# Antibody substitutions against a Rhodococcus BON domain protein

The target is a BON domain-containing protein from Rhodococcus, possibly just one domain of it. The binder is an antibody Fv. Nothing here is measured: structures and binding outcomes alike are computed.

Target: MEFESRLPQYVVAHIRRVFAEDPRTSELGVRVSIRGETVHLSGEVSTQHRKHELESIVAEIYPDVQVHNDIHVVSSAEPQPECEDLT

Starting design: VH: EVQLVESGAEVKKPGASVKVSCKASGYTFTKYHMHWVRQAPGQRLEWMGWILPQIGLTKYSQKFQDRVTITRDTSASTAYMELSSLRSEDTAIYYCARLVSLGRYSSGGYGSSYLDYWGQGTLVTVSS VL: QSALTQPASVSGSPGQSITISCTGTSSDIGNNNRISWFQQHPGKAPKLMLYDVSKRPSGVSSRFSGSKSGNTASLTISGLQAEDEADYYCSSHGGFGDVVFGGGTKLTVL

This is the structural model for those sequences.
């Protein structure tokens, strides 16, 4: 239905396509969801720079949308605590 | 200086298509969304859609989405709006307009969005 | 998301102040500050007069001011001049870039 093309799923699909096609953001494991006019990003990336790049790409597409960036950075600079061996 | 120069007036028959161009100069064409807005004689401004030229992504008004196609040629700094299956009620002036958007603090200000520069308008007349 | 409501016409004499209203929903106006005003003379493209409710672009006279209360945005023109005679449109920008325009107001300077 033409009316349904404005649903949040359509916006998520566009963002996912851009993430998959942009050289800056071809990382796996980043998830996108939308609630109202807020885009939620989650998942894991290797650097803080990459986390900011994903947020910036959303803002380039939809400059007026709110972005809630819950992506976790797993950096080589982080120490390896003993409790991580539980995984 | 920023300029948006549109193609010349067109006369079309019902059922035809029209493609209006909007050539941008004086700024980085790919960094700003381009909107298309039309105005029938004596009527209000009517939003048709936008394109982000960097990636070619579009969003269309529900009213026009089955008949409008917005495209661009980045090497020519030009946006295009094509309207198909023309009817007499499609007689209007068609404008392109540049969106300025100042997002979060990375742009050095509060968020804002507005259409600052407009093309001169293209009259499309649909008549038998 | 319906159209924004403006009066069809307003009039004033040179030197007076006039106000044009623009009423919409809470999502279009009340909770949204991405509100612009455009001036359009006959045969010309719209010209941006105000954005973000009340901000003036460079080159726009300080006689033009804007405000918002509840679901109504307002354009005020002080020190009315003959060249202010034009059509005036408000607009609201949604979070995903959709634009909603008002129906327009014809300003007559008598």
């Amino acid at each position: 239905m033409e009316f349904e093309s404005r649903l949040p799923q359509y916006v998520v699909a566009h963002i996912r396509r851009v993430f998959a096609e942009d050289p800056r953001t071809s990382e796996l494991g980043v998830r996108v969801s939308i609630r109202g006019e807020t885009v939620h990003l989650s998942g894991e990336v290797s650097t803080q720079h990459r986390k900011h790049e994903l947020e910036s790409i959303v803002a380039e597409i939809y400059p007026d949308v709110q972005v809630h960036n819950d992506i976790h950075v797993v950096s080589s600079a982080e120490p390896q605590p003993e409790c991580e061996d539980l995984t | 200086e920023v300029q948006l120069v549109e193609s010349g007036a067109e006369v079309k028959k019902p059922g035809a298509s029209v493609k209006v161009s909007c050539k941008a100069s004086g700024y980085t064409f790919t960094k700003y969304h381009m909107h298309w807005v039309r105005q029938a004689p004596g009527q209000r401004l009517e939003w048709m859609g936008w394109i982000l030229p960097q990636i070619g992504l579009t969003k269309y008004s529900q009213k026009f989405q089955d008949r409008v196609t917005i495209t661009r040629d980045t090497s020519a700094s030009t946006a295009y709006m094509e309207l198909s299956s023309l009817r007499s009620e499609d007689t209007a002036i068609y404008y392109c307009a540049r969106l300025v958007s100042l997002g979060r603090y990375s742009s050095g200000g509060y968020g804002s969005s507005y259409l600052d520069y407009w093309g001169q308008g293209t009259l499309v007349t649909v008549s038998s | 998301q319906s159209a924004l409501t403006q009066p069809a016409s307003v009039s004033g004499s040179p030197g007076q102040s006039i106000t044009i209203s623009c009423t919409g929903t809470s999502s279009d106006i009340g909770n949204n500050n991405r509100i612009s005003w455009f001036q359009q003379h006959p045969g010309k493209a719209p010209k941006l007069m105000l954005y973000d409710v009340s901000k003036r672009p460079s080159g726009v006279s300080s006689r033009f001011s804007g405000s918002k209360s509840g679901n109504t945005a307002s354009l005020t023109i002080s020190g009315l001049q003959a060249e202010d005679e034009a059509d005036y449109y408000c607009s609201s920008h949604g979070g995903f870039g959709d634009v909603v325009f008002g129906g327009g107001t014809k300003l007559t300077v008598l």

The site spans two target helices, around H14 and I61, and neighbouring loops, including Y62 to Q66. Antibody residues are labelled heavy or light and numbered sequentially along each chain. Each mutant is built on the best design so far and compared with it.

## Mutant 1

Problem: Heavy L52 (CDR-H2) grazes target E60 and I61, and heavy T58 grazes target Y10. True or false: heavy L52->W with T58->L changes predicted binding very little.

Solution: False; predicted binding deteriorates sharply. No reliable pose emerges. Tryptophan may be too bulky here, but either substitution could be responsible.

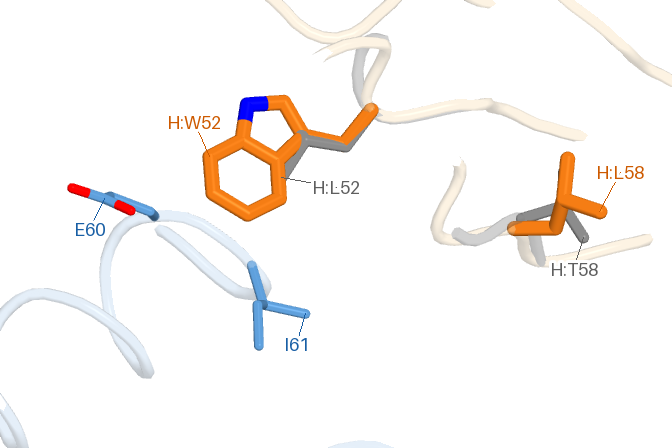
Heavy L52->W and T58->L overlaid on the earlier pose near target E60 and I61, with old side chains gray, new ones orange and target residues blue. Only one of the repeated predictions is pictured each time, with dashes for its possible hydrogen bonds; a bond that most other predictions lack is treated as absent in the text.

## Mutant 2

Problem: Heavy R104 (CDR-H3) brushes target V67. What does heavy R104->G, with L52->N beside target E60 and I61, do to predicted affinity?

Solution: Lowers it greatly, leaving the pose uncertain. Asparagine offers less nonpolar surface and glycine may loosen the loop, though such faint original contacts explain little.

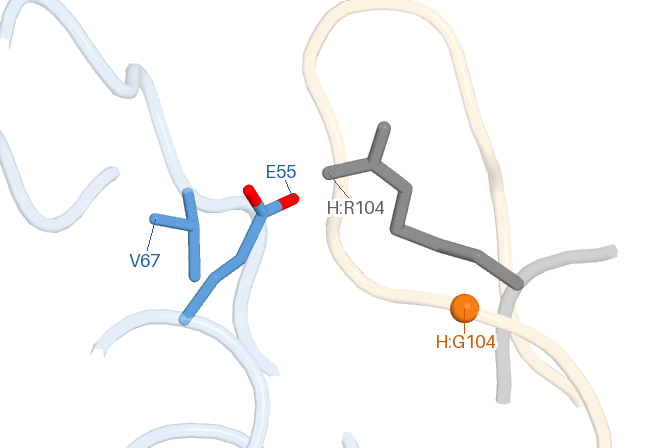
Heavy R104->G with target E55 and V67.

## Mutant 3

Problem: Heavy Q54 (CDR-H2) has no lasting contact, while light G94 (CDR-L3) skims target E37 and D64. Put simply, what do heavy Q54->N and light G94->K do to predicted affinity?

Solution: Reduce it, and no dependable pose is found. Lysine might suit the nearby acids in charge yet lack room. The starting design stays.

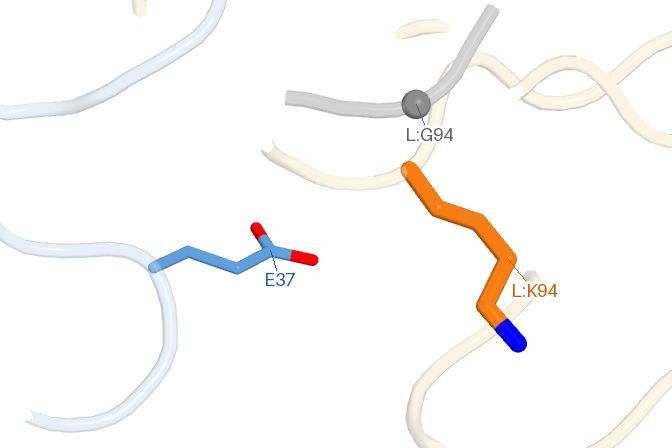
Light G94->K with target E37.

## Mutant 4

Problem: Consider heavy L52->Y, at the edge of target E60 and I61, with heavy G103->S (CDR-H3), where glycine grazes target P63. Does the pair raise, lower or preserve predicted binding?

Solution: Raises it, and both substitutions are kept. Heavy Y52 packs against target E60 and hydrogen-bonds to it, while heavy L57 gains packing on target I61. Heavy S103 only brushes target A59 and P63. Tyrosine's combination of ring and hydroxyl is the likelier cause, though it is not tested alone.

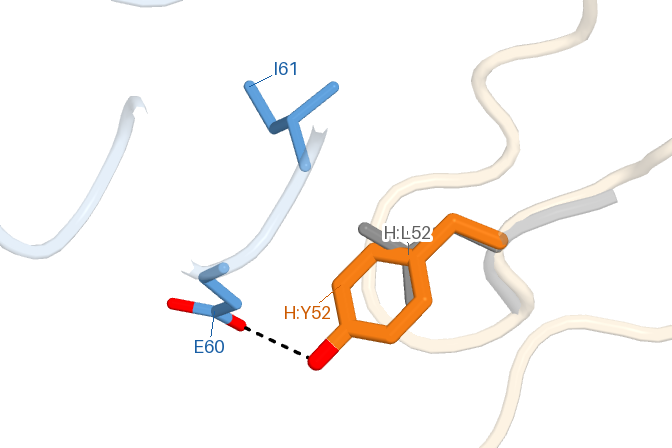
Heavy L52->Y with target E60 and I61.

## Mutant 5

Problem: Light R34 (CDR-L1) forms salt bridges with target E37 and D64. The backbone of light G95 hydrogen-bonds to target E37 and V65. If we introduce light R34->M and G95->A, should we expect improvement?

Solution: No, expect a steep decline, with no trustworthy pose. Methionine cannot pair with the acids, a plausible cause, although alanine may contribute.

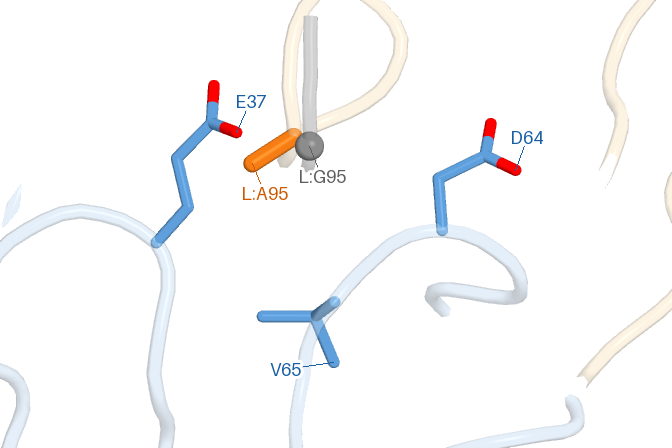
Light G95->A overlaid on the earlier pose near target E37, D64 and V65.

## Mutant 6

Problem: Heavy S113 (CDR-H3) hydrogen-bonds to target D64, and light G94 skims target E37 and D64. True or false: heavy S113->Q with light G94->A changes predicted binding very little.

Solution: False; predicted binding deteriorates. Heavy Q113 merely packs against target D64, and light A94 grazes target E37. Light G95 loses its backbone hydrogen bonds, and heavy I55 leaves target I61. New contacts, from heavy L57 to target V18 and the light F96 backbone to target D64, apparently cannot compensate. As with mutant 3, a side chain at light 94 may disturb the loop.

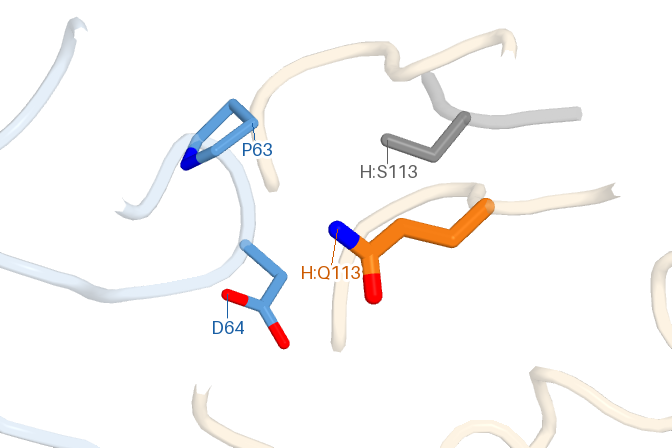
Heavy S113->Q with target P63 and D64.

## Mutant 7

Problem: Heavy I55 (CDR-H2) rests on target V18 and I61. Light F96 (CDR-L3) lies against target V11, I34, E37, V39, Y62 and V65. What do heavy I55->Y and light F96->L do to predicted affinity?

Solution: Raise it, and both carry forward. Heavy Y55 keeps the nonpolar packing and adds hydrogen bonds to target D22 and R24. Light L96 packs only on target Y62, and light R34 loses its bridge to target E37. Tyrosine's reach from a greasy patch to a polar rim probably outweighs those losses.

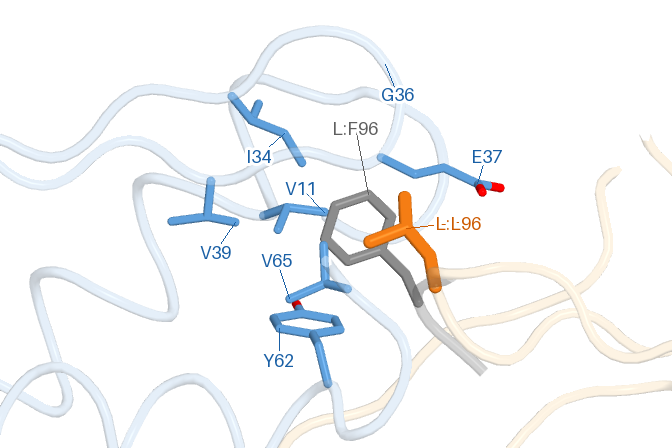
Light F96->L with target V11, I34, E37, V39, Y62 and V65.

## Mutant 8

Problem: Heavy Y52 packs on target E60, while heavy Y55 spans target V18, I61, D22 and R24. In plain terms, what do heavy Y52->L and Y55->V do to predicted affinity?

Solution: Reduce it greatly, and the pose shifts. Heavy L52 meets target I61, which heavy L57 lets go. Heavy V55 packs on target V18 and makes a backbone hydrogen bond to target R17. Neither side chain can hydrogen-bond, suggesting that one or both tyrosines matter.

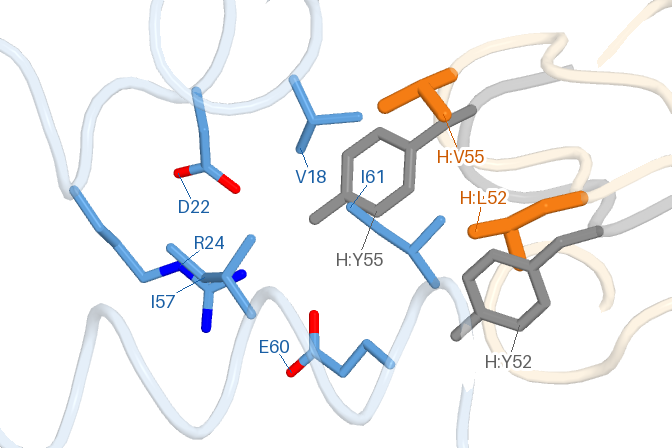
Heavy Y55->V and Y52->L with target V18, D22, R24, E60 and I61.

## Mutant 9

Problem: Heavy H33 (CDR-H1) hydrogen-bonds to the backbone of target I61 and packs on I61 and P63. Consider heavy H33->T with Y55->N, replacing the ring on target V18 and I61. Is predicted binding raised, lowered or preserved?

Solution: Lowered severely, with no settled pose. Both replacements are polar but short, so they probably cannot reproduce the rings' reach and packing.

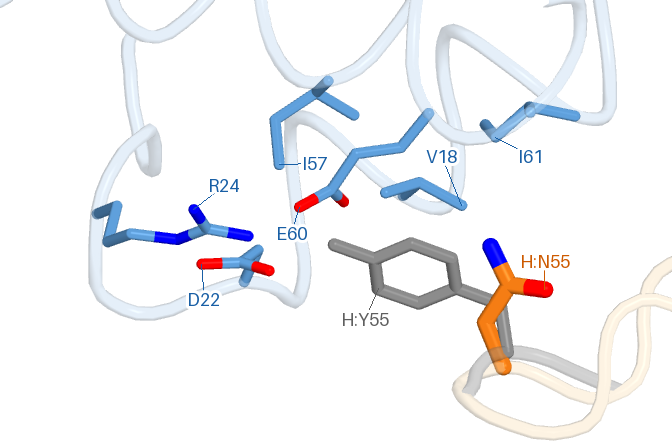
Heavy Y55->N overlaid on the earlier pose near target V18, D22, R24 and I61.

## Mutant 10

Problem: Heavy T58 now grazes target H14, and heavy Y110 (CDR-H3) has no stable partner. If we introduce heavy T58->P and Y110->R, should we expect improvement?

Solution: No, expect no meaningful change. The heavy P58 backbone hydrogen-bonds to target Y10, and heavy R110 stays unengaged. Heavy Y105 gains packing on target S56 while light L96 loses target Y62, perhaps an even trade. Neither substitution is kept.

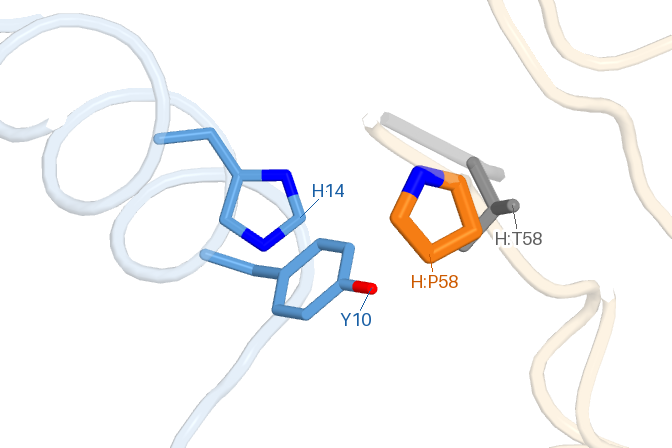
Heavy T58->P with target Y10 and H14.

## Mutant 11

Problem: Light G95 bonds through its backbone to target E37 and V65, and light L96 rests on target Y62. True or false: light G95->D with L96->E changes predicted binding very little.

Solution: False; predicted binding falls steeply, and the pose is unresolved. The new acids probably repel target E37 and D64 and suit the nonpolar patch poorly.

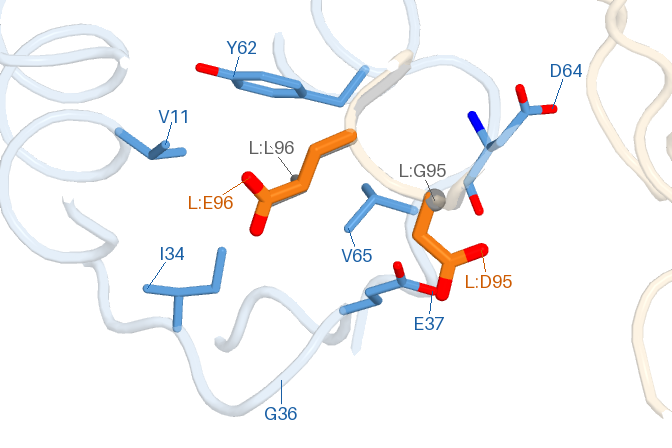
Light L96->E and G95->D overlaid on the earlier pose near target E37, Y62, D64 and V65.

## Mutant 12

Problem: Heavy S101 (CDR-H3) packs against target P63, while heavy G111 has no regular contact. What do heavy S101->R and G111->S do to predicted affinity?

Solution: Nothing meaningful, so neither is retained. Heavy R101 still packs on target P63, and heavy S111 finds no partner. Target D64 trades its salt bridge with light R34 for a hydrogen bond with light H93, which may balance out.

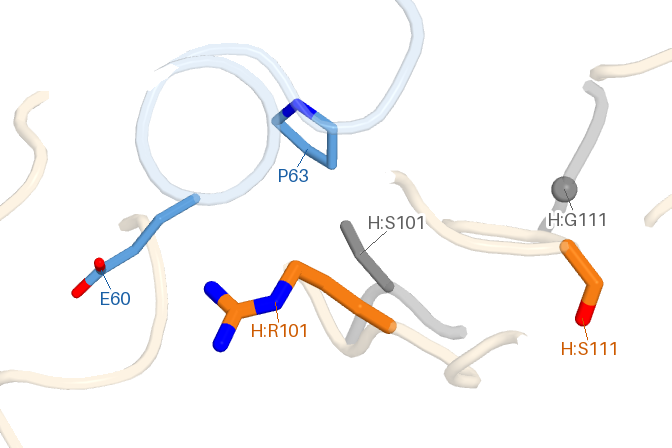
Heavy S101->R and G111->S with target E60 and P63.

## Mutant 13

Problem: Light G95 holds target E37 and V65 through its backbone, and light L96 touches target Y62. Simply put, what do light G95->M and L96->F do to predicted affinity?

Solution: Leave it about level, although the pose moves. Light M95 packs on target G36, E37 and D64, and light F96 on target V11, I34, Y62 and V65. Heavy Q62 reaches target F3, while heavy R104 gains a salt bridge to target E37 and a backbone hydrogen bond to target P63. These gains may only offset glycine's lost bonds. The best design so far stands.

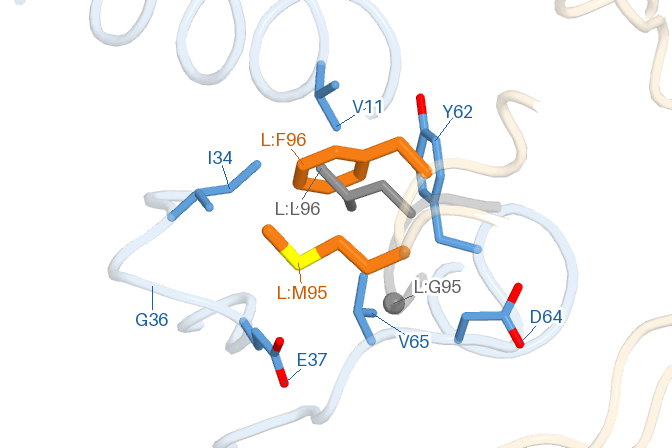
Light L96->F and G95->M with target V11, I34, E37, Y62, D64 and V65.

## Mutant 14

Problem: Consider heavy Y55->I, at the contact with target V18, I61, D22 and R24, together with light L96->W, against target Y62. Do they raise, lower or preserve predicted binding?

Solution: Lower it substantially. Light W96 spreads across target L7, V11, I34, E37, V39, Y62 and V65, but heavy I55 retains only target I61. Broad packing apparently cannot replace tyrosine's contacts, though tryptophan's bulk could itself be costly.

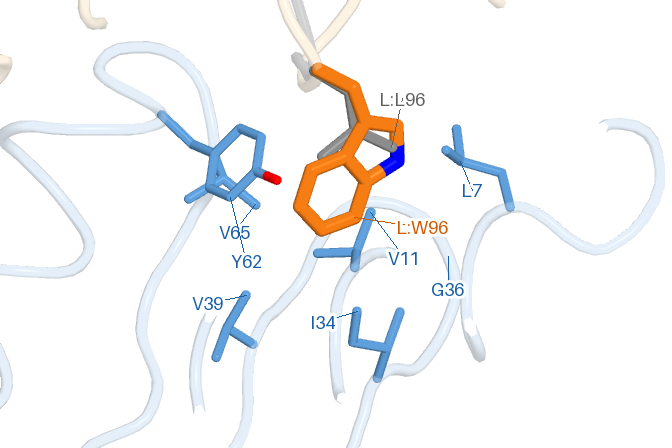
Light L96->W with target L7, V11, I34, V39, Y62 and V65.

## Mutant 15

Problem: Heavy S101 sits against target P63, and heavy G109 (CDR-H3) makes no persistent contact. If we introduce heavy S101->N and G109->S, should we expect improvement?

Solution: No, expect much the same binding, and neither is kept. Heavy N101 still packs on target P63 and adds a hydrogen bond to target D64, while heavy S109 stays free. Target D64 already has partners, so another may add little.

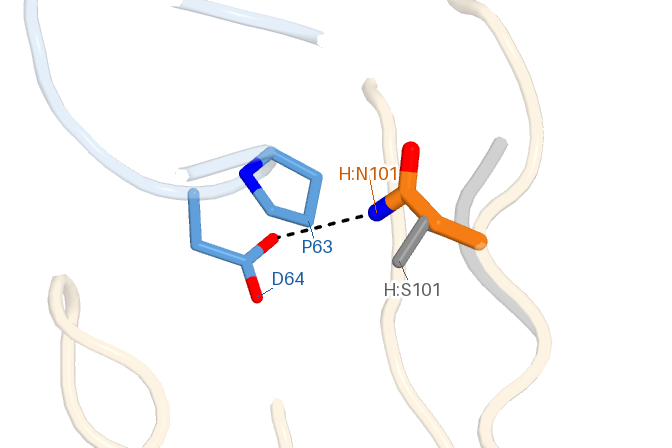
Heavy S101->N with target P63 and D64.

## Mutant 16

Problem: Heavy H33 hydrogen-bonds to the target I61 backbone and packs on I61 and P63. Heavy K59 (CDR-H2) has no steady partner. True or false: heavy H33->Y with K59->H changes predicted binding very little.

Solution: False; predicted binding deteriorates badly, with no credible pose. Together with mutant 9, this suggests that histidine's size and bonding geometry suit heavy 33, although neither mutant isolates it.

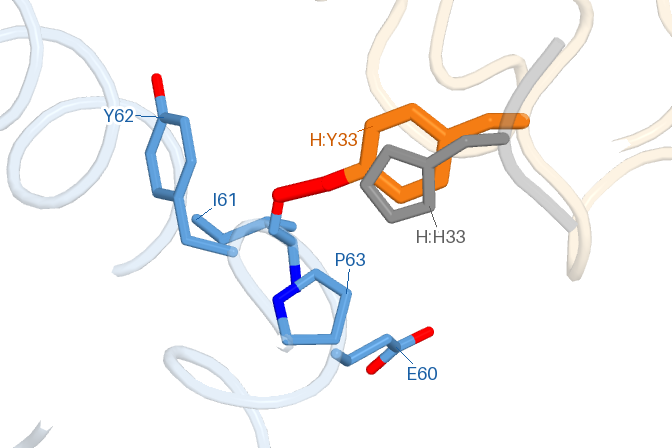
Heavy H33->Y with target E60, I61, Y62 and P63.

## Mutant 17

Problem: Heavy Q54 lacks a lasting contact, and light G95 makes backbone hydrogen bonds to target E37 and V65. What do heavy Q54->K and light G95->T do to predicted affinity?

Solution: Raise it, and both are adopted. Heavy K54 forms a salt bridge with target E60, despite lying near the like-charged target R24. Light T95 exchanges the backbone bonds for packing on target V65. Heavy K59 now hydrogen-bonds to target Y10, and light L96 reaches target L7. Charge pairing and added packing may both help.

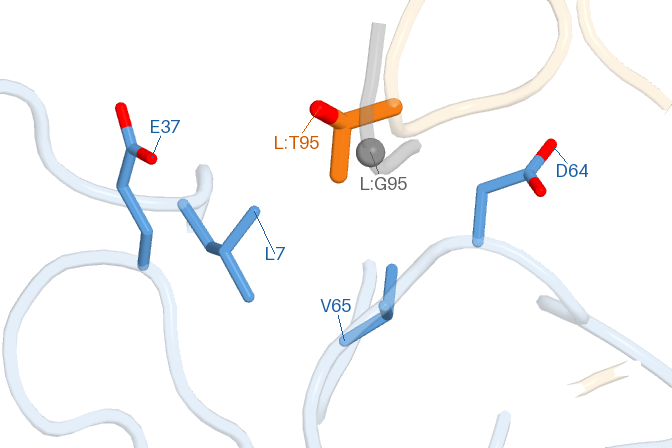
Light G95->T with target L7, E37, D64 and V65.

## Mutant 18

Problem: Heavy S103 packs on target P63, and heavy G108 (CDR-H3) brushes target Q66. In short, what do heavy S103->N and G108->K do to predicted affinity?

Solution: Leave it essentially unchanged, so neither is kept. Heavy N103 loses the contact with target P63, and heavy K108 still only brushes target Q66. Both positions seem peripheral.

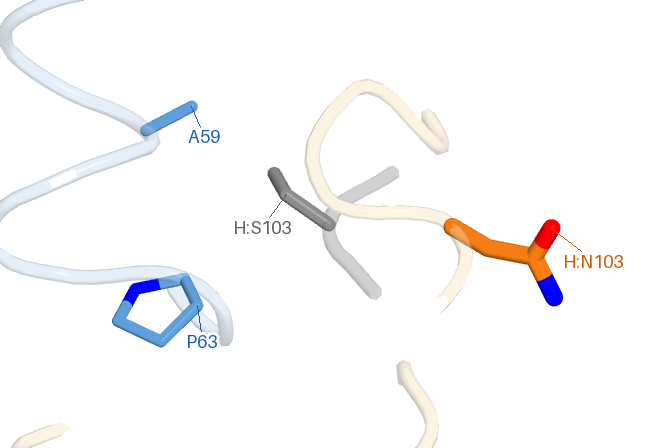
Heavy S103->N with target A59 and P63.

## What the target wants

The best design overall is mutant 17, with a confidently modelled interface and predicted binding far better than at the start. It carries heavy L52->Y, Q54->K, I55->Y and G103->S, and light G95->T and F96->L.

Final design: VH: EVQLVESGAEVKKPGASVKVSCKASGYTFTKYHMHWVRQAPGQRLEWMGWIYPKYGLTKYSQKFQDRVTITRDTSASTAYMELSSLRSEDTAIYYCARLVSLSRYSSGGYGSSYLDYWGQGTLVTVSS VL: QSALTQPASVSGSPGQSITISCTGTSSDIGNNNRISWFQQHPGKAPKLMLYDVSKRPSGVSSRFSGSKSGNTASLTISGLQAEDEADYYCSSHGTLGDVVFGGGTKLTVL

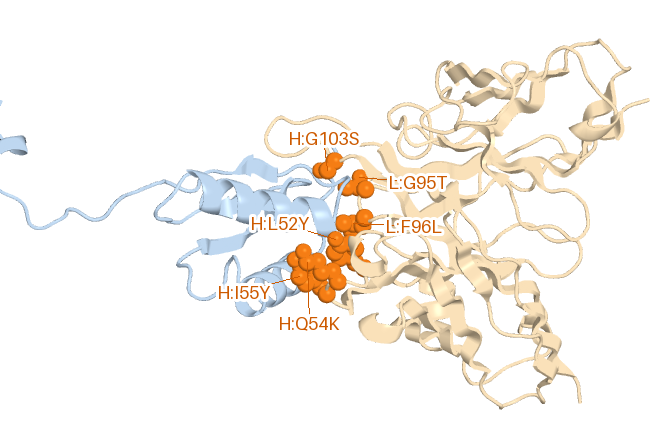
The final complex, with the target pale blue, the binder pale orange and side chains that differ from the start as orange spheres.

Because substitutions come in pairs, preferences at single positions are inferences. The predictions favor side chains that both pack and hydrogen-bond along the target helices: heavy Y55 across target V18, I57 and I61 to D22 and R24, heavy Y52 on target E60, and heavy H33 at the target I61 backbone. Heavy W50 and L57 supply further packing on target Y62, H14 and I61.

They also favor positive or polar partners for the target's acids, with heavy K54 at E60, and light R34 and heavy S113 at D64. In CDR-L3 they favor glycine at light 94, an uncharged residue such as threonine at light 95, and leucine at light 96 against target L7, P8, V11 and Y62. Heavy 101, 103 and 108 to 111 appear tolerant.

The predictions argue against acids at light 95 and 96, replacing heavy H33 or either new tyrosine, and adding bulk merely to collect contacts.